# Side chains at the interface of a minibinder and an HrcA regulator

The target is an HrcA family transcriptional regulator from the Patescibacteria group, possibly a single domain of it: MGIDPKLLALLDVVIDNYICKGEPVGSKFLHSLEDIEYAPSTLRKYLNVLEKSGMVYQPYNSSGRIPTVQ

The starting design is a 93-residue minibinder: DYLEVEYIARPELGLLGATIRGPNATLNIIAIKKGGRVLLSASIEDEEESIDESVKDTAEAYLKVRRLIRRSGKFSSSAFYALAMFFVRLRQQ

Predicted structure:
């Protein structure tokens, strides 16, 4: 069973932006990026899937996501 | 998809190091956060090109090492992920 390529691509974007900005990455920020065509509600759904899989986490309530260190 | 990653950390010194070993090459990194900058040393074993410089921040350090290993053409997507996770760790230290 493979992980959805769209989710892996989004994870890469979250990781790169977290490294560069040092801040949790949210759906509104992701939506603002030129190469992201998903609506904020879709991005929230995808971030939730990544979180349930253990690849990102929320450091506090209502925050964006931070990559989980493996 | 062979990959071995070894870390060394001296958080009291702001130091994080890693060896990222793949089937075709091995990357060695040391990064020291000091005075808001990053002292960066990175090299690929058996290659002459390397990084040994002070850079502005974690973002610049990450992009420089990513470019180094991309230019080599010897590292897999797993190694790029390990590199990214090294810099996530550095951010959080």
């Amino acid at each position: 069973m493979g992980i959805d390529p769209k989710l892996l691509a989004l994870l890469d974007v979250v990781i790169d932006n977290y490294i560069c900005k040092g801040e949790p990455v949210g759906s509104k920020f992701l939506h603002s990026l030129e190469d992201i065509e998903y609506a904020p509600s879709t991005l929230r759904k995808y971030l939730n899937v990544l979180e349930k899989s253990g690849m990102v986490y929320q450091p506090y309530n209502s925050s964006g996501r931070i990559p989980t260190v493996q | 998809d062979y990959l071995e990653v070894e870390y060394i950390a001296r958080p009291e010194l702001g130091l994080l190091g890693a060896t990222i070993r793949g089937p075709n090459a091995t990357l060695n990194i040391i990064a020291i956060k000091k005075g808001g900058r990053v002292l960066l040393s990175a090299s690929i074993e058996d290659e002459e090109e390397s990084i040994d410089e002070s850079v502005k921040d974690t973002a610049e350090a990450y992009l420089k090492v990513r470019r180094l290993i991309r230019r080599s053409g010897k590292f897999s997507s797993s190694a790029f992920y390990a590199l990214a996770m090294f810099f996530v760790r550095l951010r959080q230290q």

The site on the target combines helical residues (Asp12, Ile15, Asp16 and Tyr18 through Lys21) with loop residues (Gly22, Tyr57 and Ile66 through Gln70). The binder meets it with two helices, the first bearing positions 58 to 66 and the second positions 81 to 92.

Nothing here is measured: the structures are computed, and each mutation's effect is inferred from the predicted interface. Every candidate is built on, and compared with, the best design so far, called the reference.

## Histidine in place of Phe87

The binder's Phe87 rests against the target's Ile19. What would you expect from histidine here? Expect much weaker binding, probably. The candidate yields no reliable bound arrangement, and the starting design remains the reference. A smaller, polar ring is presumably a poor partner for isoleucine's hydrocarbon side chain.

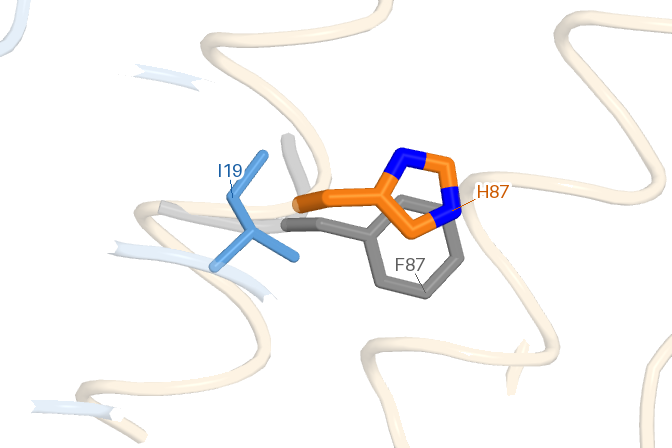
Histidine in place of Phe87 beside the target's Ile19, with the old side chain gray, the new one orange and target residues blue. Only one of the repeated predictions is pictured each time, with dashes for its possible hydrogen bonds; the text follows the consensus of the predictions, so the two can differ.

## Leucine in place of Ala59

The binder's Ala59 touches the target's Cys20. Is the effect of leucine on affinity positive, negative or null? Strongly negative, by prediction, so the mutation is dropped. The complex can no longer be modelled with confidence, perhaps because this spot has room for little more than a methyl group.

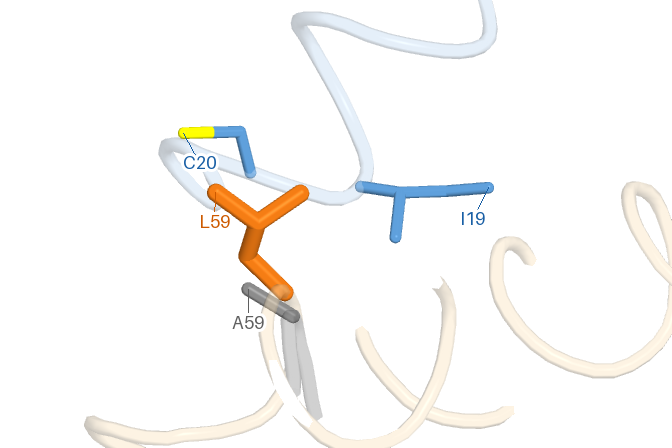
Leucine in place of Ala59, with the target's Ile19 and Cys20.

## Valine in place of Arg91

The binder's Arg91 lies against the target's Tyr18, Ile19 and Gly22, and hydrogen-bonds to the backbone of Ile19 and Cys20. Would valine strengthen the grip? No, predicted binding stays roughly where it was, and arginine is retained.

Valine keeps only the Tyr18 and Ile19 contacts. New hydrogen bonds, from the binder's Thr58 to the Ile19 backbone and from its Gln92 to Tyr18, may offset the loss.

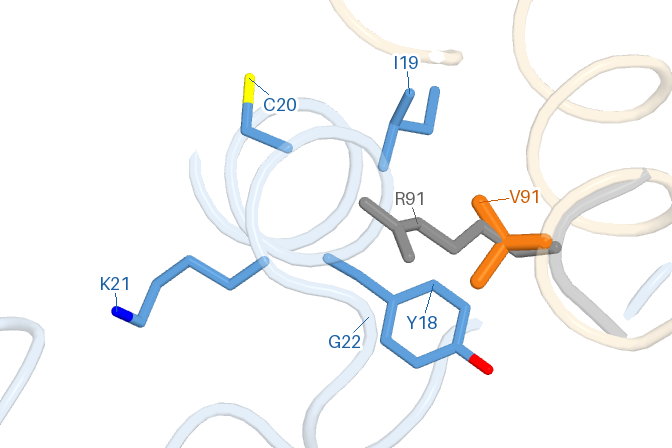
Valine in place of Arg91, with target residues Tyr18 through Gly22.

## Leucine in place of Arg89

The binder's Arg89 touches the target's Val69 and hydrogen-bonds to the backbone of Gln70. Is the leucine candidate a poorer binder? No, it is predicted to be equivalent, and the reference stands. Leucine preserves the Val69 contact without the hydrogen bond, which suggests that nonpolar contact is enough here.

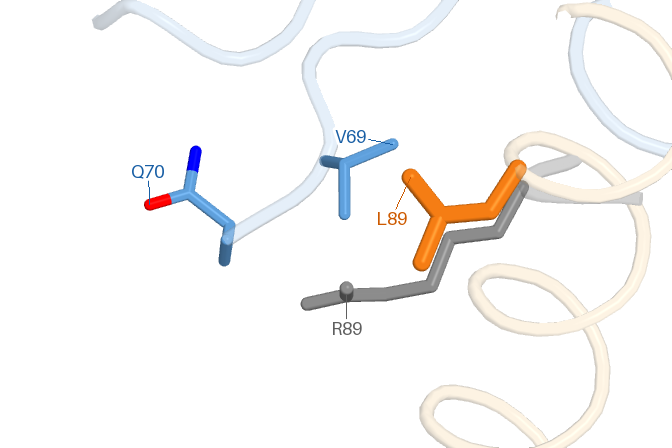
Leucine in place of Arg89, with the target's Val69 and Gln70.

## Serine in place of Tyr62

The binder's Tyr62 leans on the target's Asp16 and Ile19 and hydrogen-bonds to Asp16. What would you expect from serine? Expect far weaker binding, most likely. No dependable complex emerges, and tyrosine stays. Serine has a hydroxyl too, but probably lacks both the reach to deliver it and the bulk to cover Ile19.

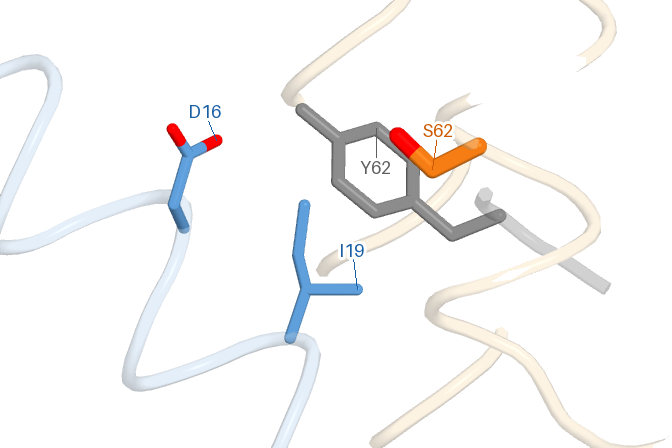
Serine in place of Tyr62, with the target's Asp16 and Ile19.

## Arginine in place of Tyr62

Does arginine, replacing that same tyrosine against the target's Asp16 and Ile19, have a positive, negative or null effect on affinity? The computed effect is sharply negative, and the reference is unchanged. The binder's placement becomes uncertain. Arginine could in principle pair with aspartate, but a flexible, charged chain apparently cannot stand in for the rigid ring.

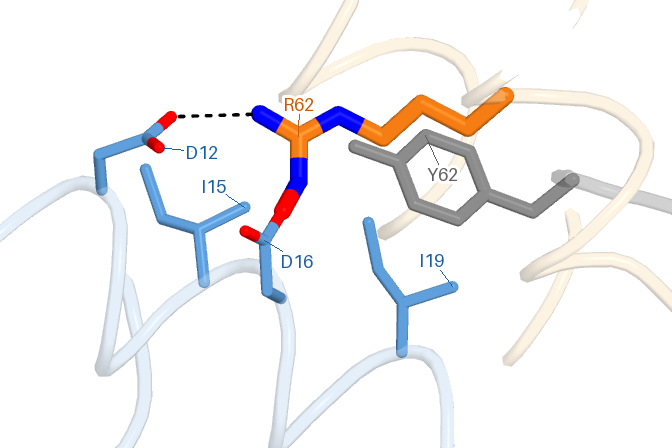
Arginine in place of Tyr62, with the target's Asp12, Ile15, Asp16 and Ile19.

## Threonine in place of Ala59

Would threonine, replacing the binder's alanine against the target's Cys20, strengthen the grip? No, it greatly weakens the modelled grip and is set aside. As with leucine, there is no trustworthy bound structure. Even this modest enlargement seems too much, although threonine's lower preference for helices may contribute.

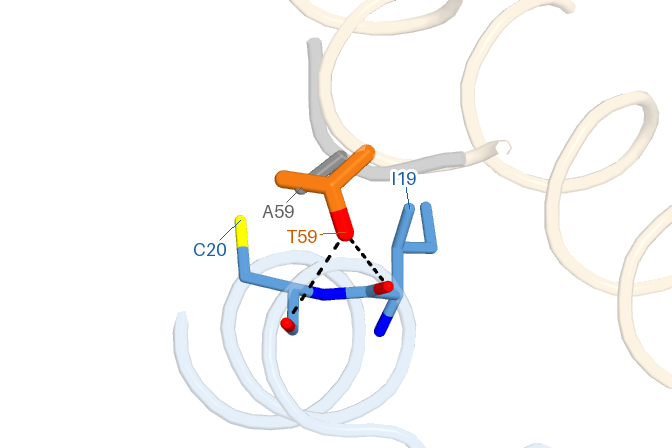
Threonine in place of Ala59, with the target's Ile19 and Cys20.

## Isoleucine in place of Thr58

The binder's Thr58 only grazes the target's Ile19. Is the isoleucine candidate a poorer binder? No, it is predicted to be a better one, and it becomes the reference.

Isoleucine also just brushes Ile19. Elsewhere, the binder's Tyr81 gains contact with the target's Gln70, while Val88 loses the target's Val69, Gln92 loses Tyr18, and Arg91 loses its bond to the Cys20 backbone. A nonpolar neighbour may suit Ile19, but these contacts do not clearly explain the gain.

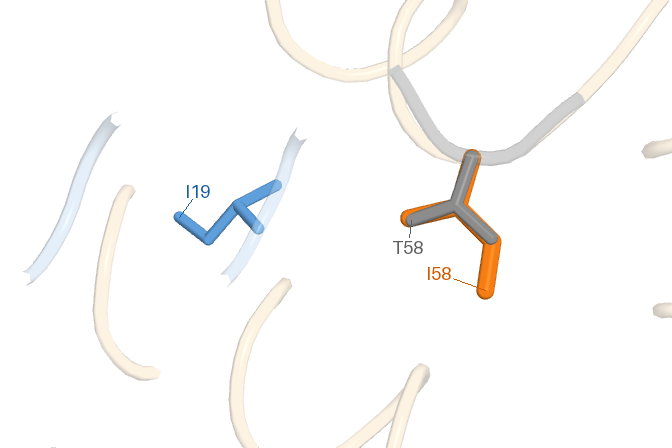
Isoleucine in place of Thr58, with the target's Ile19.

## Leucine in place of Val88

The binder's Val88 nestles among the target's Tyr18, Ile19 and Pro67. What would you expect from leucine? Expect much weaker binding, probably, so valine stays. The partners find no convincing fit. Both residues are hydrophobic, so shape is the likely problem: the longer leucine may overfill the space between the target's helix and loop.

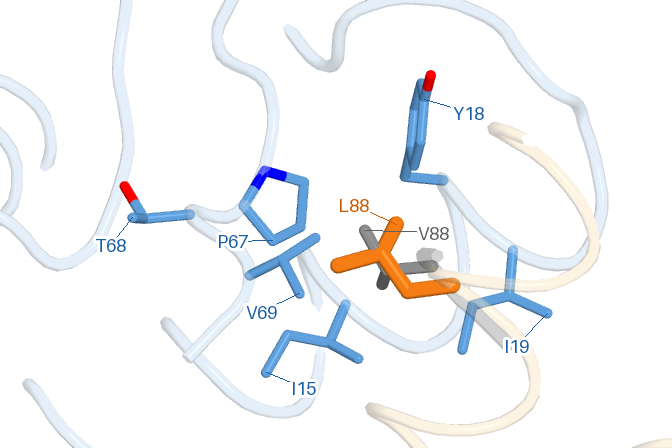
Leucine in place of Val88, with the target's Ile15, Tyr18, Ile19, Pro67, Thr68 and Val69.

## Lysine in place of Ala84

The binder's Ala84 makes only faint contact with the target's Ile15 and Ile19. Is the effect of lysine on affinity positive, negative or null? Positive, by prediction, and this candidate takes over as the reference, carrying Ile58 with it.

Lysine forms salt bridges with the target's Asp12 and Asp16 and lies along both isoleucines, while the binder's Arg91 regains its bond to the Cys20 backbone. A hydrocarbon stem with a positive tip seems well matched to a nonpolar patch bordered by acids.

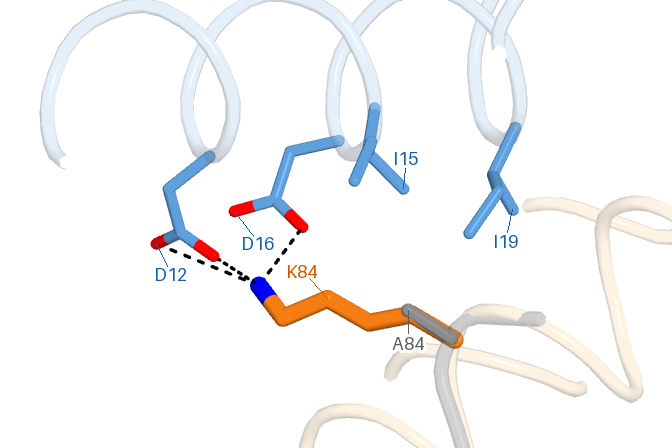
Lysine in place of Ala84, with the target's Asp12, Ile15, Asp16 and Ile19.

## Leucine in place of Met85

In the reference, Met85 touches the target's Ile15, Val69 and Gln70. Would leucine strengthen the grip? No, it weakens the predicted grip, and methionine is kept.

Leucine merely skims the target's Thr68 and Val69. The binder's Arg89 loses its bond to the Gln70 backbone, though Arg91 gains one to the backbone of Tyr18. Methionine's longer, unbranched chain probably spans helix and loop in a way leucine cannot.

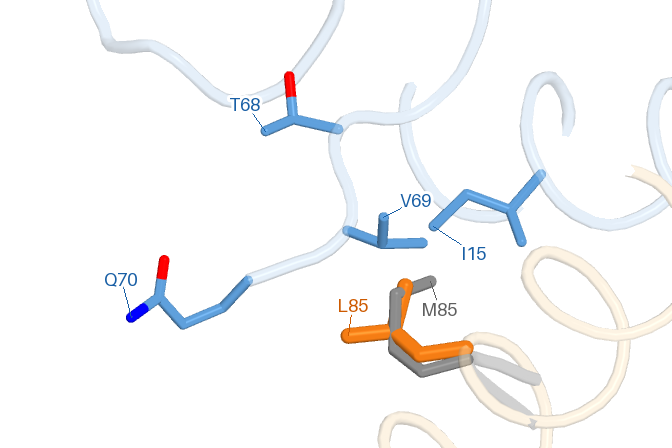
Leucine in place of Met85, with the target's Ile15, Thr68, Val69 and Gln70.

## Isoleucine in place of Arg91

The binder's Arg91 still touches the target's Tyr18, Ile19 and Gly22 and bonds to the backbone of Ile19 and Cys20. Is the isoleucine candidate a poorer binder? Yes, it is predicted to be poorer, and it goes no further.

Like valine, isoleucine keeps only the Tyr18 and Ile19 contacts, but this time no new hydrogen bonds appear elsewhere. That may explain the difference, although the two mutations are made on different references.

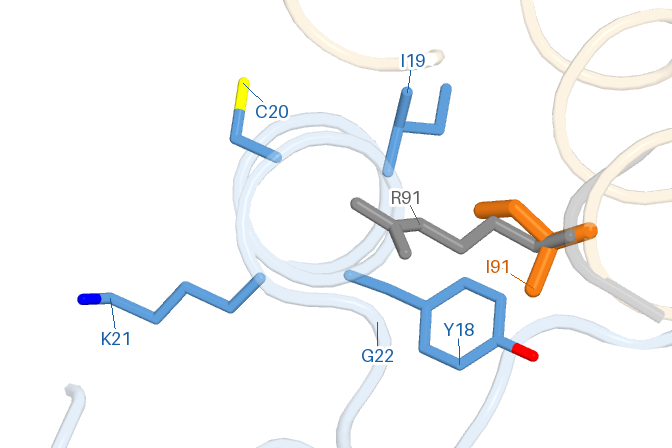
Isoleucine in place of Arg91, with target residues Tyr18 through Gly22.

## Leucine in place of Lys84

The binder's Lys84 pairs with the target's Asp12 and Asp16 and covers Ile15 and Ile19. What would you expect from leucine? Expect far weaker binding, most likely. No credible complex is found, and lysine remains. Leucine cannot form salt bridges, and since the smaller alanine allowed a complex, its branched bulk may also crowd the site.

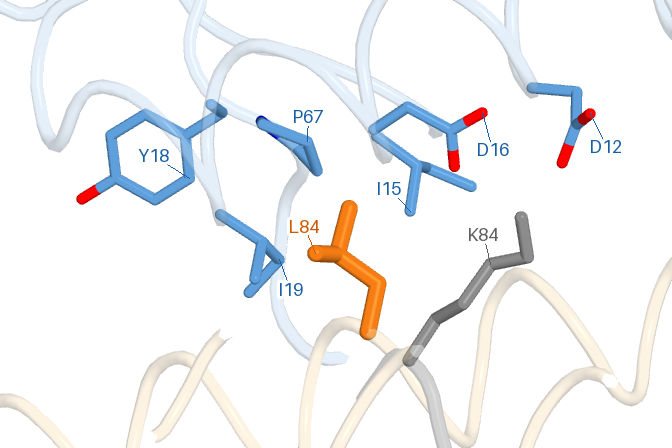
Leucine in place of Lys84, with the target's Asp12, Ile15, Asp16, Tyr18, Ile19 and Pro67.

## Aspartate in place of Tyr81

The binder's Tyr81 contacts the target's Ile15 and Gln70. Is the effect of aspartate on affinity positive, negative or null? Strongly negative in the prediction, so the reference holds.

Aspartate gives up the ring's contacts and puts a negative charge near the target's Asp12. The binder's Lys84 loses its salt bridge to Asp16 and its Tyr62 no longer leans on that residue, though Arg91 gains a bond to the Tyr18 backbone. Repulsion and lost packing probably both contribute.

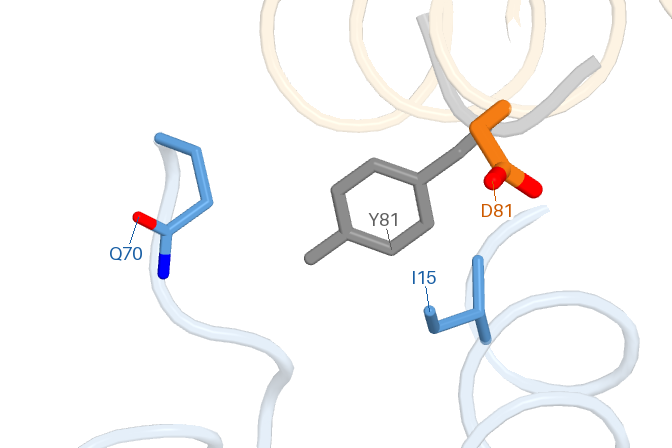
Aspartate in place of Tyr81, with the target's Ile15 and Gln70.

## Phenylalanine in place of Tyr2

Tyr2 sits in a binder loop, with no consistent contact with the target. Would phenylalanine strengthen the grip? Yes, it strengthens predicted binding, and the candidate becomes the reference, with Ile58 and Lys84 retained. Phenylalanine makes no lasting target contact either, so the interface does not explain why removing a hydroxyl helps.

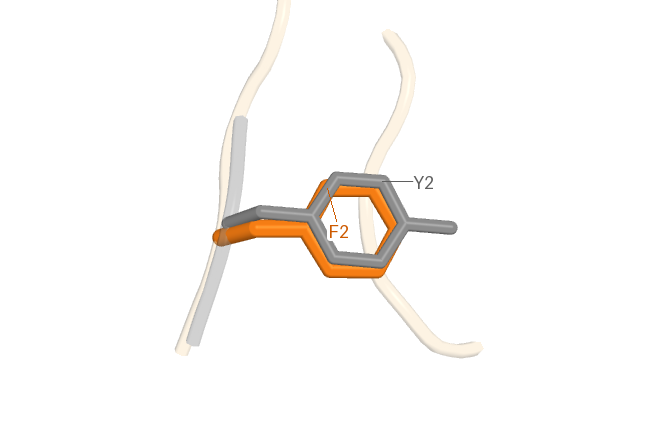
Phenylalanine in place of Tyr2, with no target residue near enough to be drawn.

## Serine in place of Met85

The binder's Met85 reaches the target's Ile15, Val69 and Gln70. Is the serine candidate a poorer binder? Yes, much poorer by prediction, and it is discarded.

Serine scarcely reaches Gln70 and leaves the two hydrophobic partners, while the binder's Arg91 gains a bond to the Tyr18 backbone. Taken with leucine, this suggests a need for both length and nonpolar character.

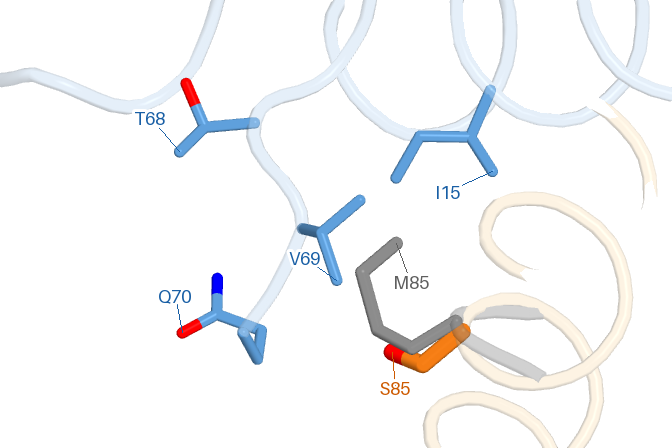
Serine in place of Met85, with the target's Ile15, Thr68, Val69 and Gln70.

## Isoleucine in place of Tyr62

The binder's Tyr62 hydrogen-bonds to the target's Asp16 and rests on both Asp16 and Ile19. What would you expect from isoleucine? Expect much weaker binding, probably, so tyrosine stays.

Isoleucine holds on to Ile19 alone. The binder's Arg66 loses its salt bridge with the target's Asp16, Tyr81 loses Gln70, and Met85 loses Ile15. All three replacements at this position suggest that ring and hydroxyl are needed together.

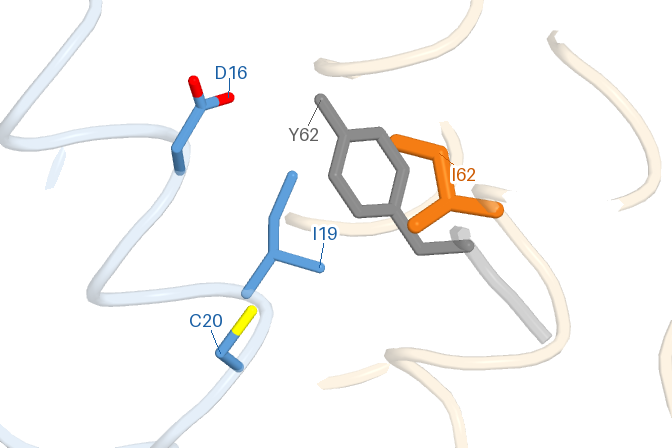
Isoleucine in place of Tyr62, with the target's Asp16, Ile19 and Cys20.

## Alanine in place of Lys84

Is restoring alanine, where the binder's lysine bridges the target's Asp12 and Asp16 and covers Ile15 and Ile19, positive, negative or null for affinity? Negative, as computed, and lysine is kept.

Alanine forms no salt bridges and hardly meets the isoleucines, although the binder's Arg91 gains a bond to the Tyr18 backbone. The reversal supports the inference that lysine's charge and reach account for its benefit.

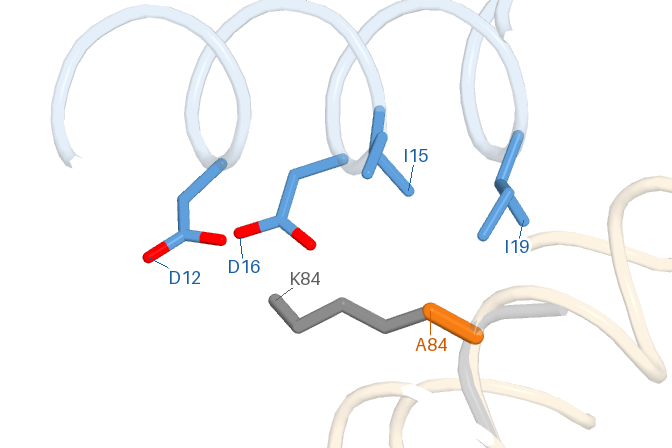
Alanine in place of Lys84, with the target's Asp12, Ile15, Asp16 and Ile19.

## The resulting design

The best design has phenylalanine in place of Tyr2, isoleucine in place of Thr58 and lysine in place of Ala84. Its interface is modelled with confidence, and it is predicted to bind far better than the starting design.

Its sequence is: DFLEVEYIARPELGLLGATIRGPNATLNIIAIKKGGRVLLSASIEDEEESIDESVKDIAEAYLKVRRLIRRSGKFSSSAFYALKMFFVRLRQQ

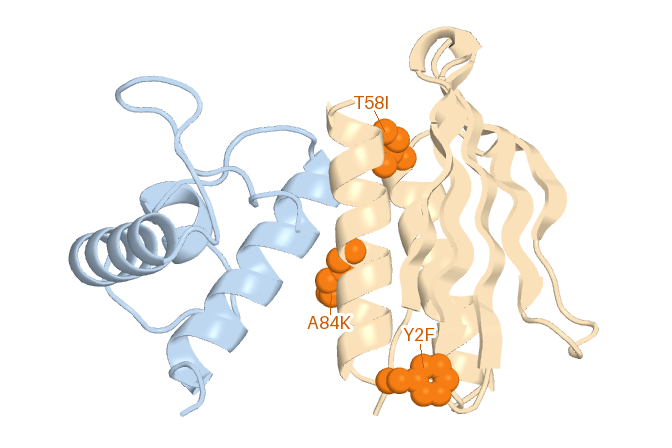
The whole final complex, with the target pale blue, the binder pale orange and the side chains that differ from the start as orange spheres.

## What this target wants from a binder

The predictions favor close-fitting nonpolar cover for the target's Ile15, Tyr18 and Ile19 and the neighbouring loop. On the binder, that means a phenylalanine ring at 87, a compact valine at 88, a long methionine at 85 and tyrosine at 81, with a small alanine at 59 against the target's Cys20.

They also favor partners for the target's Asp12 and Asp16: lysine at binder position 84 reaches both, and tyrosine at 62 bonds to Asp16 while covering Ile19. The binder's Arg66 also pairs with Asp16, but is never varied. Arginine at 91 supplies backbone hydrogen bonds and is the safer choice there, while position 89 accepts arginine or leucine. Isoleucine at 58 and phenylalanine at 2 are favored for reasons the contacts leave open.

The predictions argue against extra bulk at 59 or 88, histidine at 87, shorter side chains at 84 or 85, giving up the tyrosine at 62, and negative charge near the target's Asp12.